The site on this HK97 gp10 family phage protein posed an awkward chemical problem. It was mostly helical and crowded with glutamates, arginines and lysines, with small hydrophobic side chains scattered among them. Charged groups are comfortable in water, so an antibody that covers them has to offer something in return.

Target sequence: MSFDADIAKWVAKAKGNIDKAVREVAVEVATRVVERTPVDTGAARGNWRADARGFTVRPTGRLDPDGADTIAHITEAVGGMKAGDLIYITNSSAYILDLEHGSSKQAPSGMVSVTVQEFAAIAQQAAQKVAK

Starting antibody Fv: VH: EVQLVESGGGLVQPGGSLRLSCAASGFTSTYGSTHWVRQAPGKGLEWVASIRPFIDLTYYADSVKGRFTISADTSKNTAYLQMNSLRAEDTAVYYCARGALGQYFAYWGQGTLVTVSS VL: DIQMTQSPSSLSASVGDRVTITCRASQSVSTRLAWYQQKPGKAPKLLIYSTSNLQSGVPSRFSGSRSGTDFTLTISSLQPEDFATYYCQQGSSYPYTFGQGTKVEIK

Nothing was tested at the bench: the structures and all effects on binding were a model's predictions. HC and LC mark the antibody's heavy and light chains, each numbered sequentially, and residues without a chain label belong to the target. Each round was compared with the parent, the best design up to that point.

## Round 1: LC 50

LC S50->Y, in CDR-L2, was expected to reduce affinity sharply. The serine had hydrogen-bonded to target E35, whereas the tyrosine variant could not be placed reliably on the target. A large ring may not have fitted where a short hydroxyl reached the carboxylate.

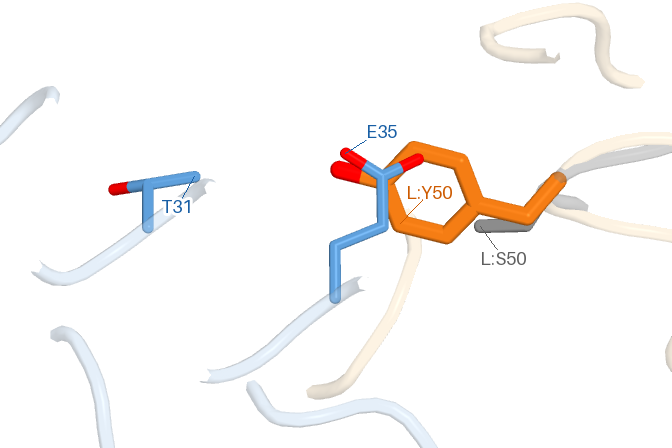
LC S50->Y is overlaid on the parent's pose near target T31 and E35, with the old side chain gray, the new one orange and target residues blue. Each close-up shows one of several predicted models, with close polar atoms joined by dashes; only those that persist from model to model count as bonds in the text.

## Round 2: LC 32 and 50

LC R32->Y in CDR-L1, paired with LC S50->K, came out far behind in the prediction. The arginine had formed salt bridges with target E28 and E35, despite lying near the target's own R32. Two partners of E35 thus changed at once, and no dependable complex emerged to show which mattered more.

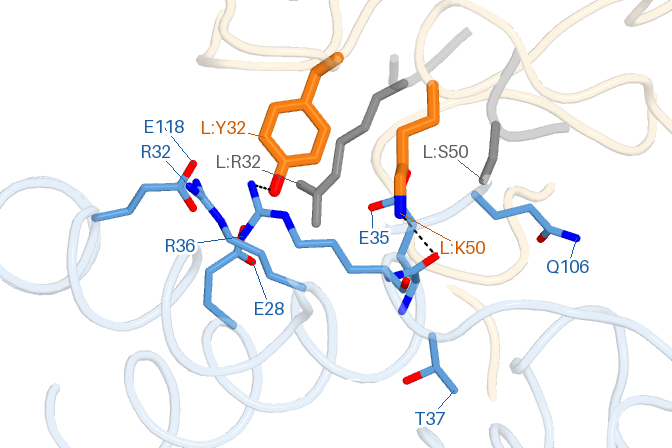
LC R32->Y and LC S50->K are shown with target E28, R32, E35, R36, T37, Q106 and E118.

## Round 3: HC 52 and LC 50

With HC R52->G in CDR-H2 and LC S50->T, computed binding fell steeply. The arginine had rested against target V27, and glycine left no side chain to do so. Threonine retained a hydroxyl that might have served E35, but the binding geometry became too uncertain to judge either replacement.

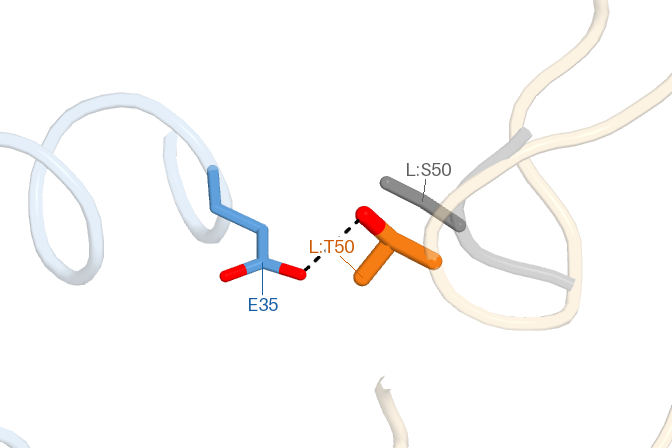
LC S50->T is shown beside target E35.

## Round 4: HC 54 and 101

The predicted effect of HC F54->A in CDR-H2 with HC L101->G in CDR-H3 was strongly negative. The phenylalanine had only grazed target T75, E76 and G79, while the leucine lay against V34, E35 and G67 and shared a backbone hydrogen bond with D66. Lost nonpolar surface or a looser loop could explain why no convincing complex was found.

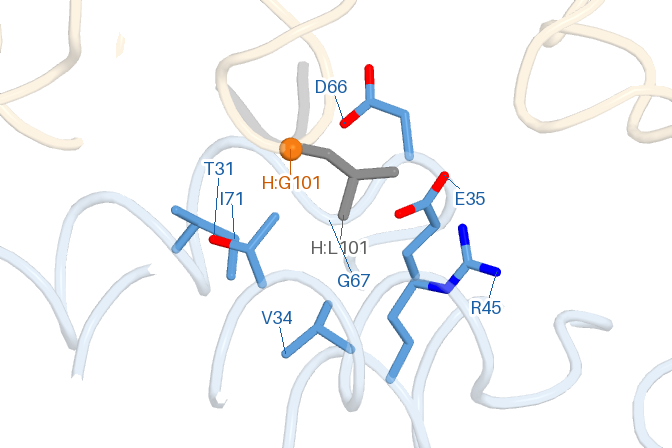
HC L101->G is shown among target T31, V34, E35, R45, D66, G67 and I71.

## Round 5: HC 99 and 101

Two CDR-H3 replacements, HC G99->L and HC L101->M, were expected to hurt badly. The glycine had just brushed target A68, so leucine may have crowded that spot or bent the loop, while methionine altered the side chain facing V34 and E35. The model offered no trustworthy arrangement, and the starting design remained the parent.

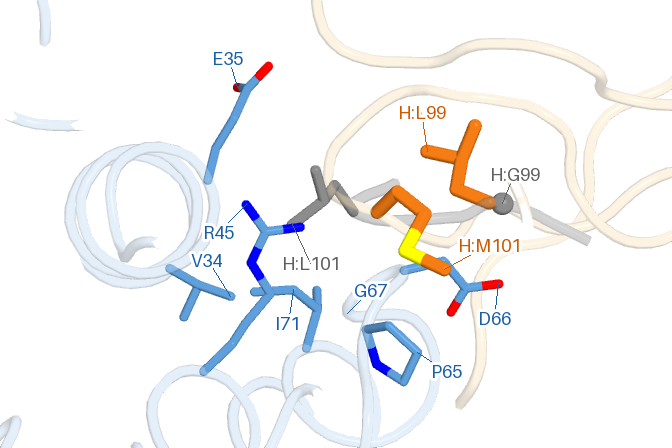
HC G99->L and HC L101->M are overlaid on the parent's pose near target V34, E35, R45, P65, D66, G67 and I71.

## Round 6: HC 57

HC L57->F, in CDR-H2, was expected to enhance affinity. Leucine had touched target K20 and E24. Phenylalanine kept both and also reached A21, A126, K129 and V130, spanning two helical segments. Its broad ring probably suited this patch of small hydrophobic residues and the carbon stems of charged ones.

The antibody also shifted. HC R52 gained a salt bridge to E24 and HC Y31 met A72, while HC I55 left V27, T75 and V78. This variant became the parent.

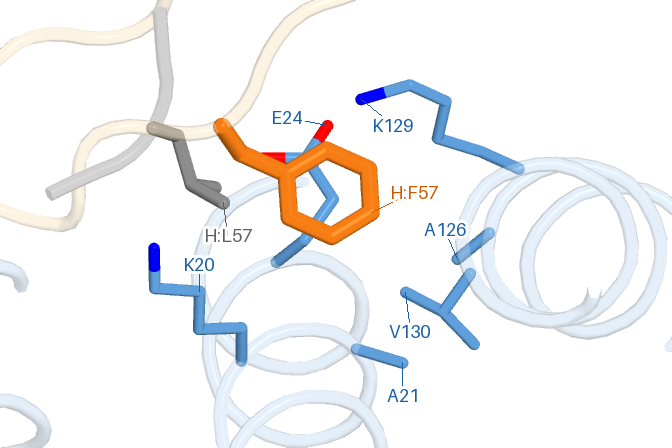
HC L57->F is shown with target K20, A21, E24, A126, K129 and V130.

## Round 7: HC 102 and LC 94

Computed binding went down with HC G102->A in CDR-H3 and LC Y94->T in CDR-L3. The tyrosine had leaned on target Q125 and hydrogen-bonded to it through its own backbone, but threonine held no lasting contact. The alanine merely traded a glancing touch on T31 for one on I71. Elsewhere, links to K20 and K129 disappeared, and new hydrogen bonds to D66 and D69 apparently did not compensate.

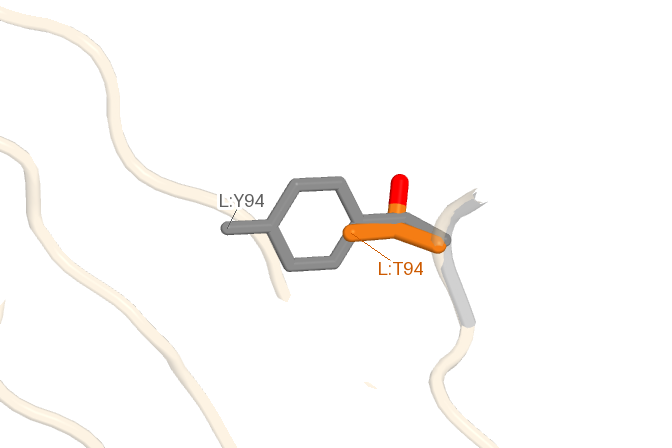
LC Y94->T is shown with the parent overlaid on the new pose and no target residue near enough to draw.

## Round 8: HC 52 and LC 92

HC R52->L, together with LC S92->K in CDR-L3, had a strongly negative predicted effect. Leucine could not replace the arginine's salt bridges to target E24 and E28. Meanwhile, lysine put a positive charge where the serine's backbone had bonded to target R32. Either change could have been costly, but without a reliable structure both explanations were inferences.

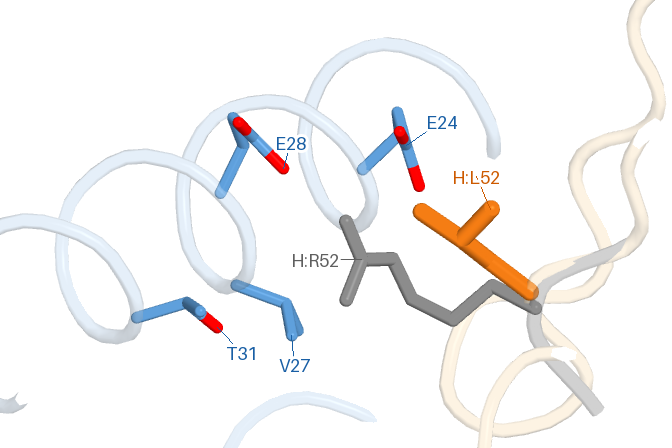
HC R52->L is overlaid on the parent's pose beside target E24, V27, E28 and T31.

## Round 9: LC 94

LC Y94->F came out behind in the prediction. Only a hydroxyl was removed, yet the residue lost its packing and backbone hydrogen bond with target Q125 and just skimmed K129. Contacts grew around E35, P65 and D66 and faded at K20, E24 and A72. The hydroxyl may have helped seat the antibody, although the contacts did not reveal how.

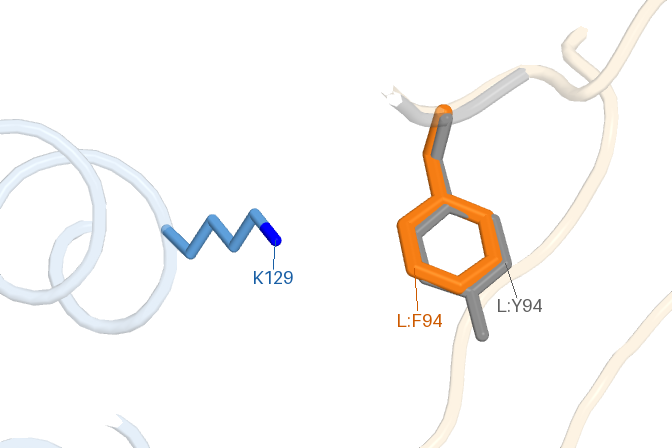
LC Y94->F is shown near target K129, with the parent overlaid on the new pose.

## Round 10: HC 56

HC D56->W, in CDR-H2, was expected to reduce affinity greatly. Aspartate had formed a salt bridge with target K20, whereas tryptophan simply lay against it, and nearby HC T58 lost a hydrogen bond to K129. The bulky ring may have disturbed the loop, though these few changes did not fully explain so large a drop.

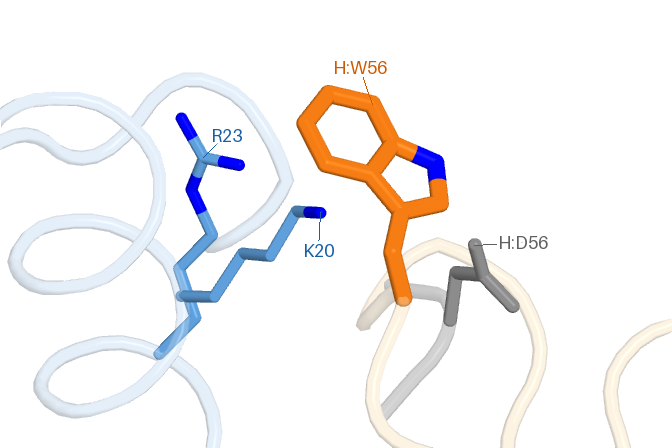
HC D56->W is shown with target K20 and R23.

## Round 11: HC 56 and LC 93

Combining HC D56->L with LC S93->R in CDR-L3 sent computed binding far down. Once again a hydrophobic residue replaced the aspartate facing target K20, while a long, charged side chain replaced a serine that had scarcely reached Q125. The model settled on no clear binding mode, and the two effects could not be separated.

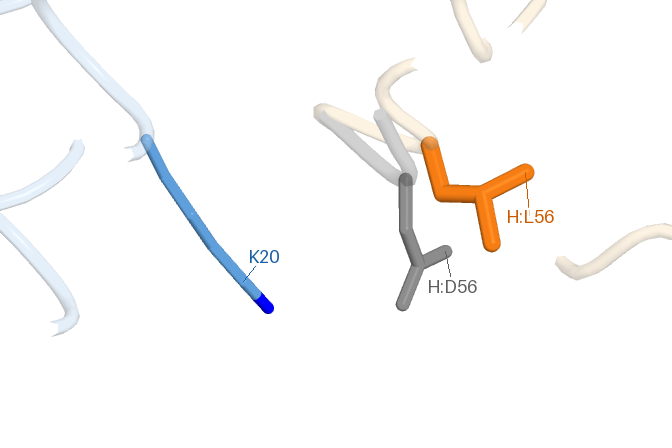
HC D56->L is overlaid on the parent's pose beside target K20.

## Round 12: HC 101

The predicted effect of HC L101->P was positive. Leucine had contacted target E35, D66 and G67, and proline kept only E35, so the benefit probably arose indirectly. Proline restricts the backbone and may have held CDR-H3 in a useful shape.

Consistent with that, the backbone of HC Q103 gained a hydrogen bond to E35, HC R52 gained one to T31, and HC I55 returned to V27. The salt bridge from HC D56 to K20 was lost, suggesting that it was dispensable in itself. The proline was carried forward.

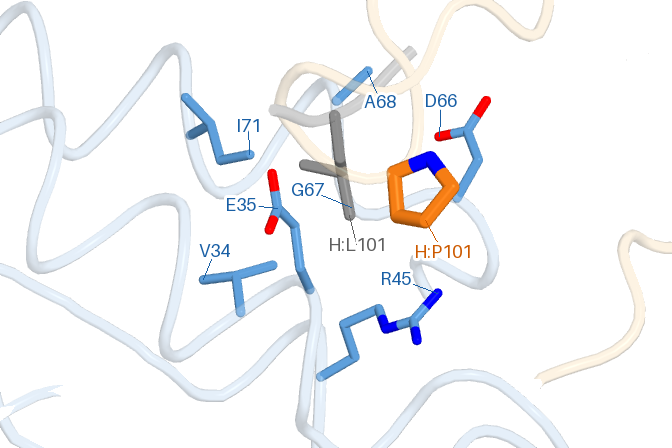
HC L101->P is shown among target V34, E35, R45, D66, G67, A68 and I71.

## Round 13: LC 32

LC R32->Y, this time alone, was expected to hurt. Tyrosine still lay against target R32 and removed the repulsion between two arginines, but it turned the salt bridge to E35 into a neutral donor's hydrogen bond. The charge pair seemed to be worth more than that relief, even with new contacts from HC P101 to V34, G67 and I71.

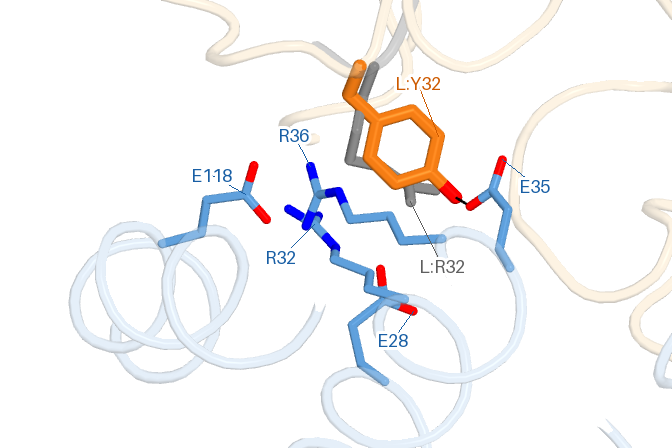
LC R32->Y is shown with target E28, R32, E35, R36 and E118.

## Round 14: LC 92 and 93

With LC S92->N and LC S93->L, computed binding went up. Asparagine preserved the backbone hydrogen bond to target R32 and added another through its side chain, whose amide oxygen is a natural acceptor for arginine. Leucine settled against Q125, which serine had hardly touched, as HC Y59 and LC Y94 gave up their packing there. Either replacement might have supplied the gain, and both entered the parent.

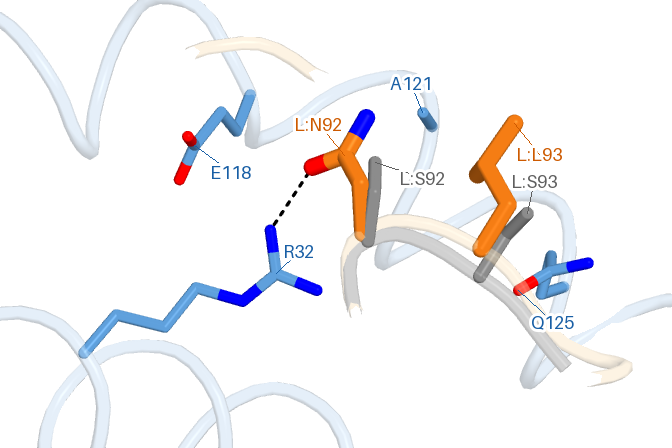
LC S92->N and LC S93->L are shown with target R32, E118, A121 and Q125.

## Round 15: HC 52

HC R52->Y finished far behind the parent in the prediction. Tyrosine maintained contact with target V27 but lost the salt bridges to E24 and E28 and the hydrogen bond to T31. HC Y31 also let go of A72 and E76, while HC D56 regained K20. This single replacement was the clearest sign that the acidic patch called for arginine's charge as well as its bulk.

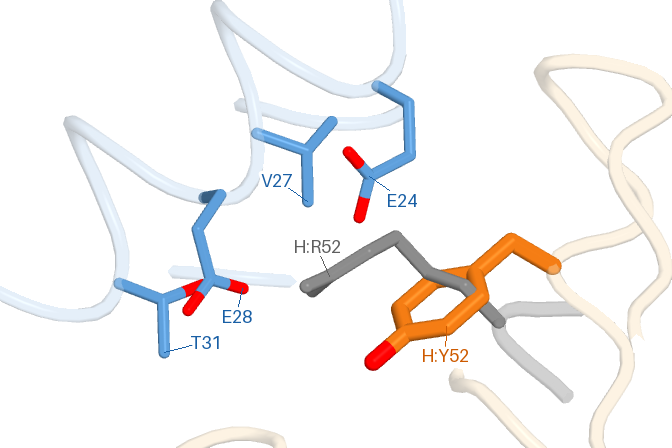
HC R52->Y is shown with target E24, V27, E28 and T31.

## Round 16: HC 54 and LC 49

HC F54->V and the framework replacement LC Y49->K were together expected to reduce affinity. Phenylalanine had covered target T75 and E76, but the shorter valine reached only T75. Tyrosine had hydrogen-bonded to R45, whereas lysine found no stable partner, perhaps because of their like charges. Hydrogen bonds to T31, E35 and E118 also vanished, and neither replacement could be singled out.

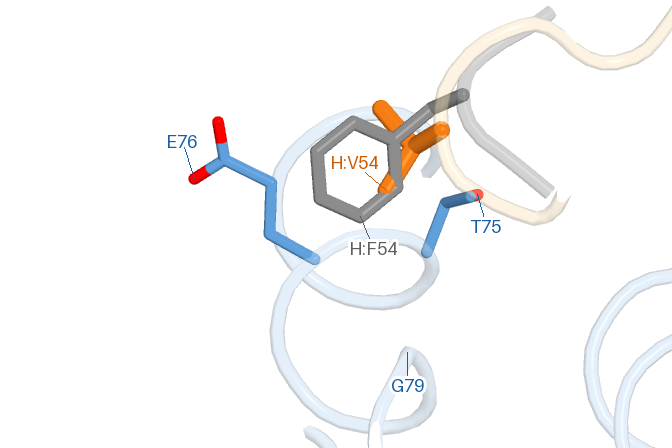
HC F54->V is shown with target T75, E76 and G79.

## Round 17: HC 57

For HC F57->E, the predicted effect was negative. Glutamate gained a salt bridge to target K129 but lost the ring's contacts with A126 and V130. It also placed a negative charge beside E24, which lost its salt bridge to HC R52. One new charge pair was apparently poor payment for less packing and added repulsion.

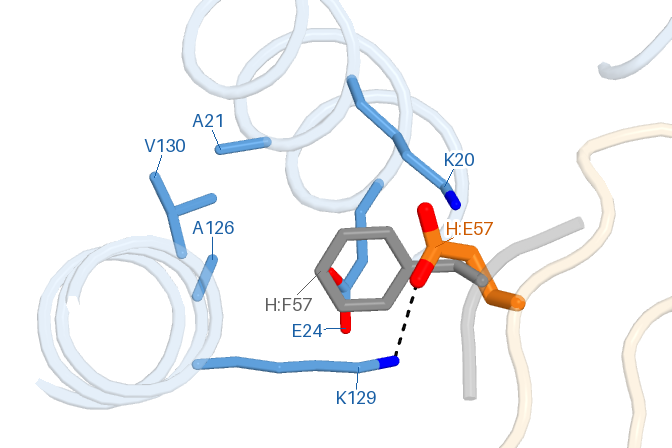
HC F57->E is shown with target K20, A21, E24, A126, K129 and V130.

## What the predictions favored

The best design came from round 14 and carried HC L57->F, HC L101->P, LC S92->N and LC S93->L. Its predicted binding was far better than that of the starting antibody, and its interface was modelled with confidence.

Final sequence: VH: EVQLVESGGGLVQPGGSLRLSCAASGFTSTYGSTHWVRQAPGKGLEWVASIRPFIDFTYYADSVKGRFTISADTSKNTAYLQMNSLRAEDTAVYYCARGAPGQYFAYWGQGTLVTVSS VL: DIQMTQSPSSLSASVGDRVTITCRASQSVSTRLAWYQQKPGKAPKLLIYSTSNLQSGVPSRFSGSRSGTDFTLTISSLQPEDFATYYCQQGNLYPYTFGQGTKVEIK

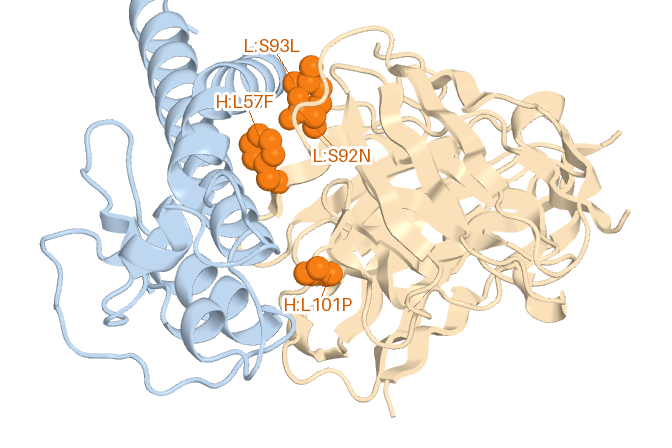
The final complex is shown with the target pale blue, the antibody pale orange and the side chains that differ from the start as orange spheres.

The predictions favored arginines opposite the target's glutamates: HC R52 for E24 and E28, and LC R32 for E35. They preferred an aromatic ring at HC 57 to span the patch from K20 to V130, and proline at HC 101, probably for loop shape. In CDR-L3, they favored an amide at LC 92 facing target R32 together with leucine at LC 93 against Q125, with tyrosine retained at LC 94. Supporting contacts came from HC Y31 and HC F54 around E76, HC T58 at K129, HC Y59 at E24, HC Q103 and HC Y104 at E35, and LC Y49 at R45.

The predictions argued against neutralizing either arginine, placing an acid at HC 57, or putting a large ring at LC 50 or HC 56. On this charged surface, a side chain had to be judged against all its neighbors, since a partner for one charge could easily repel the next.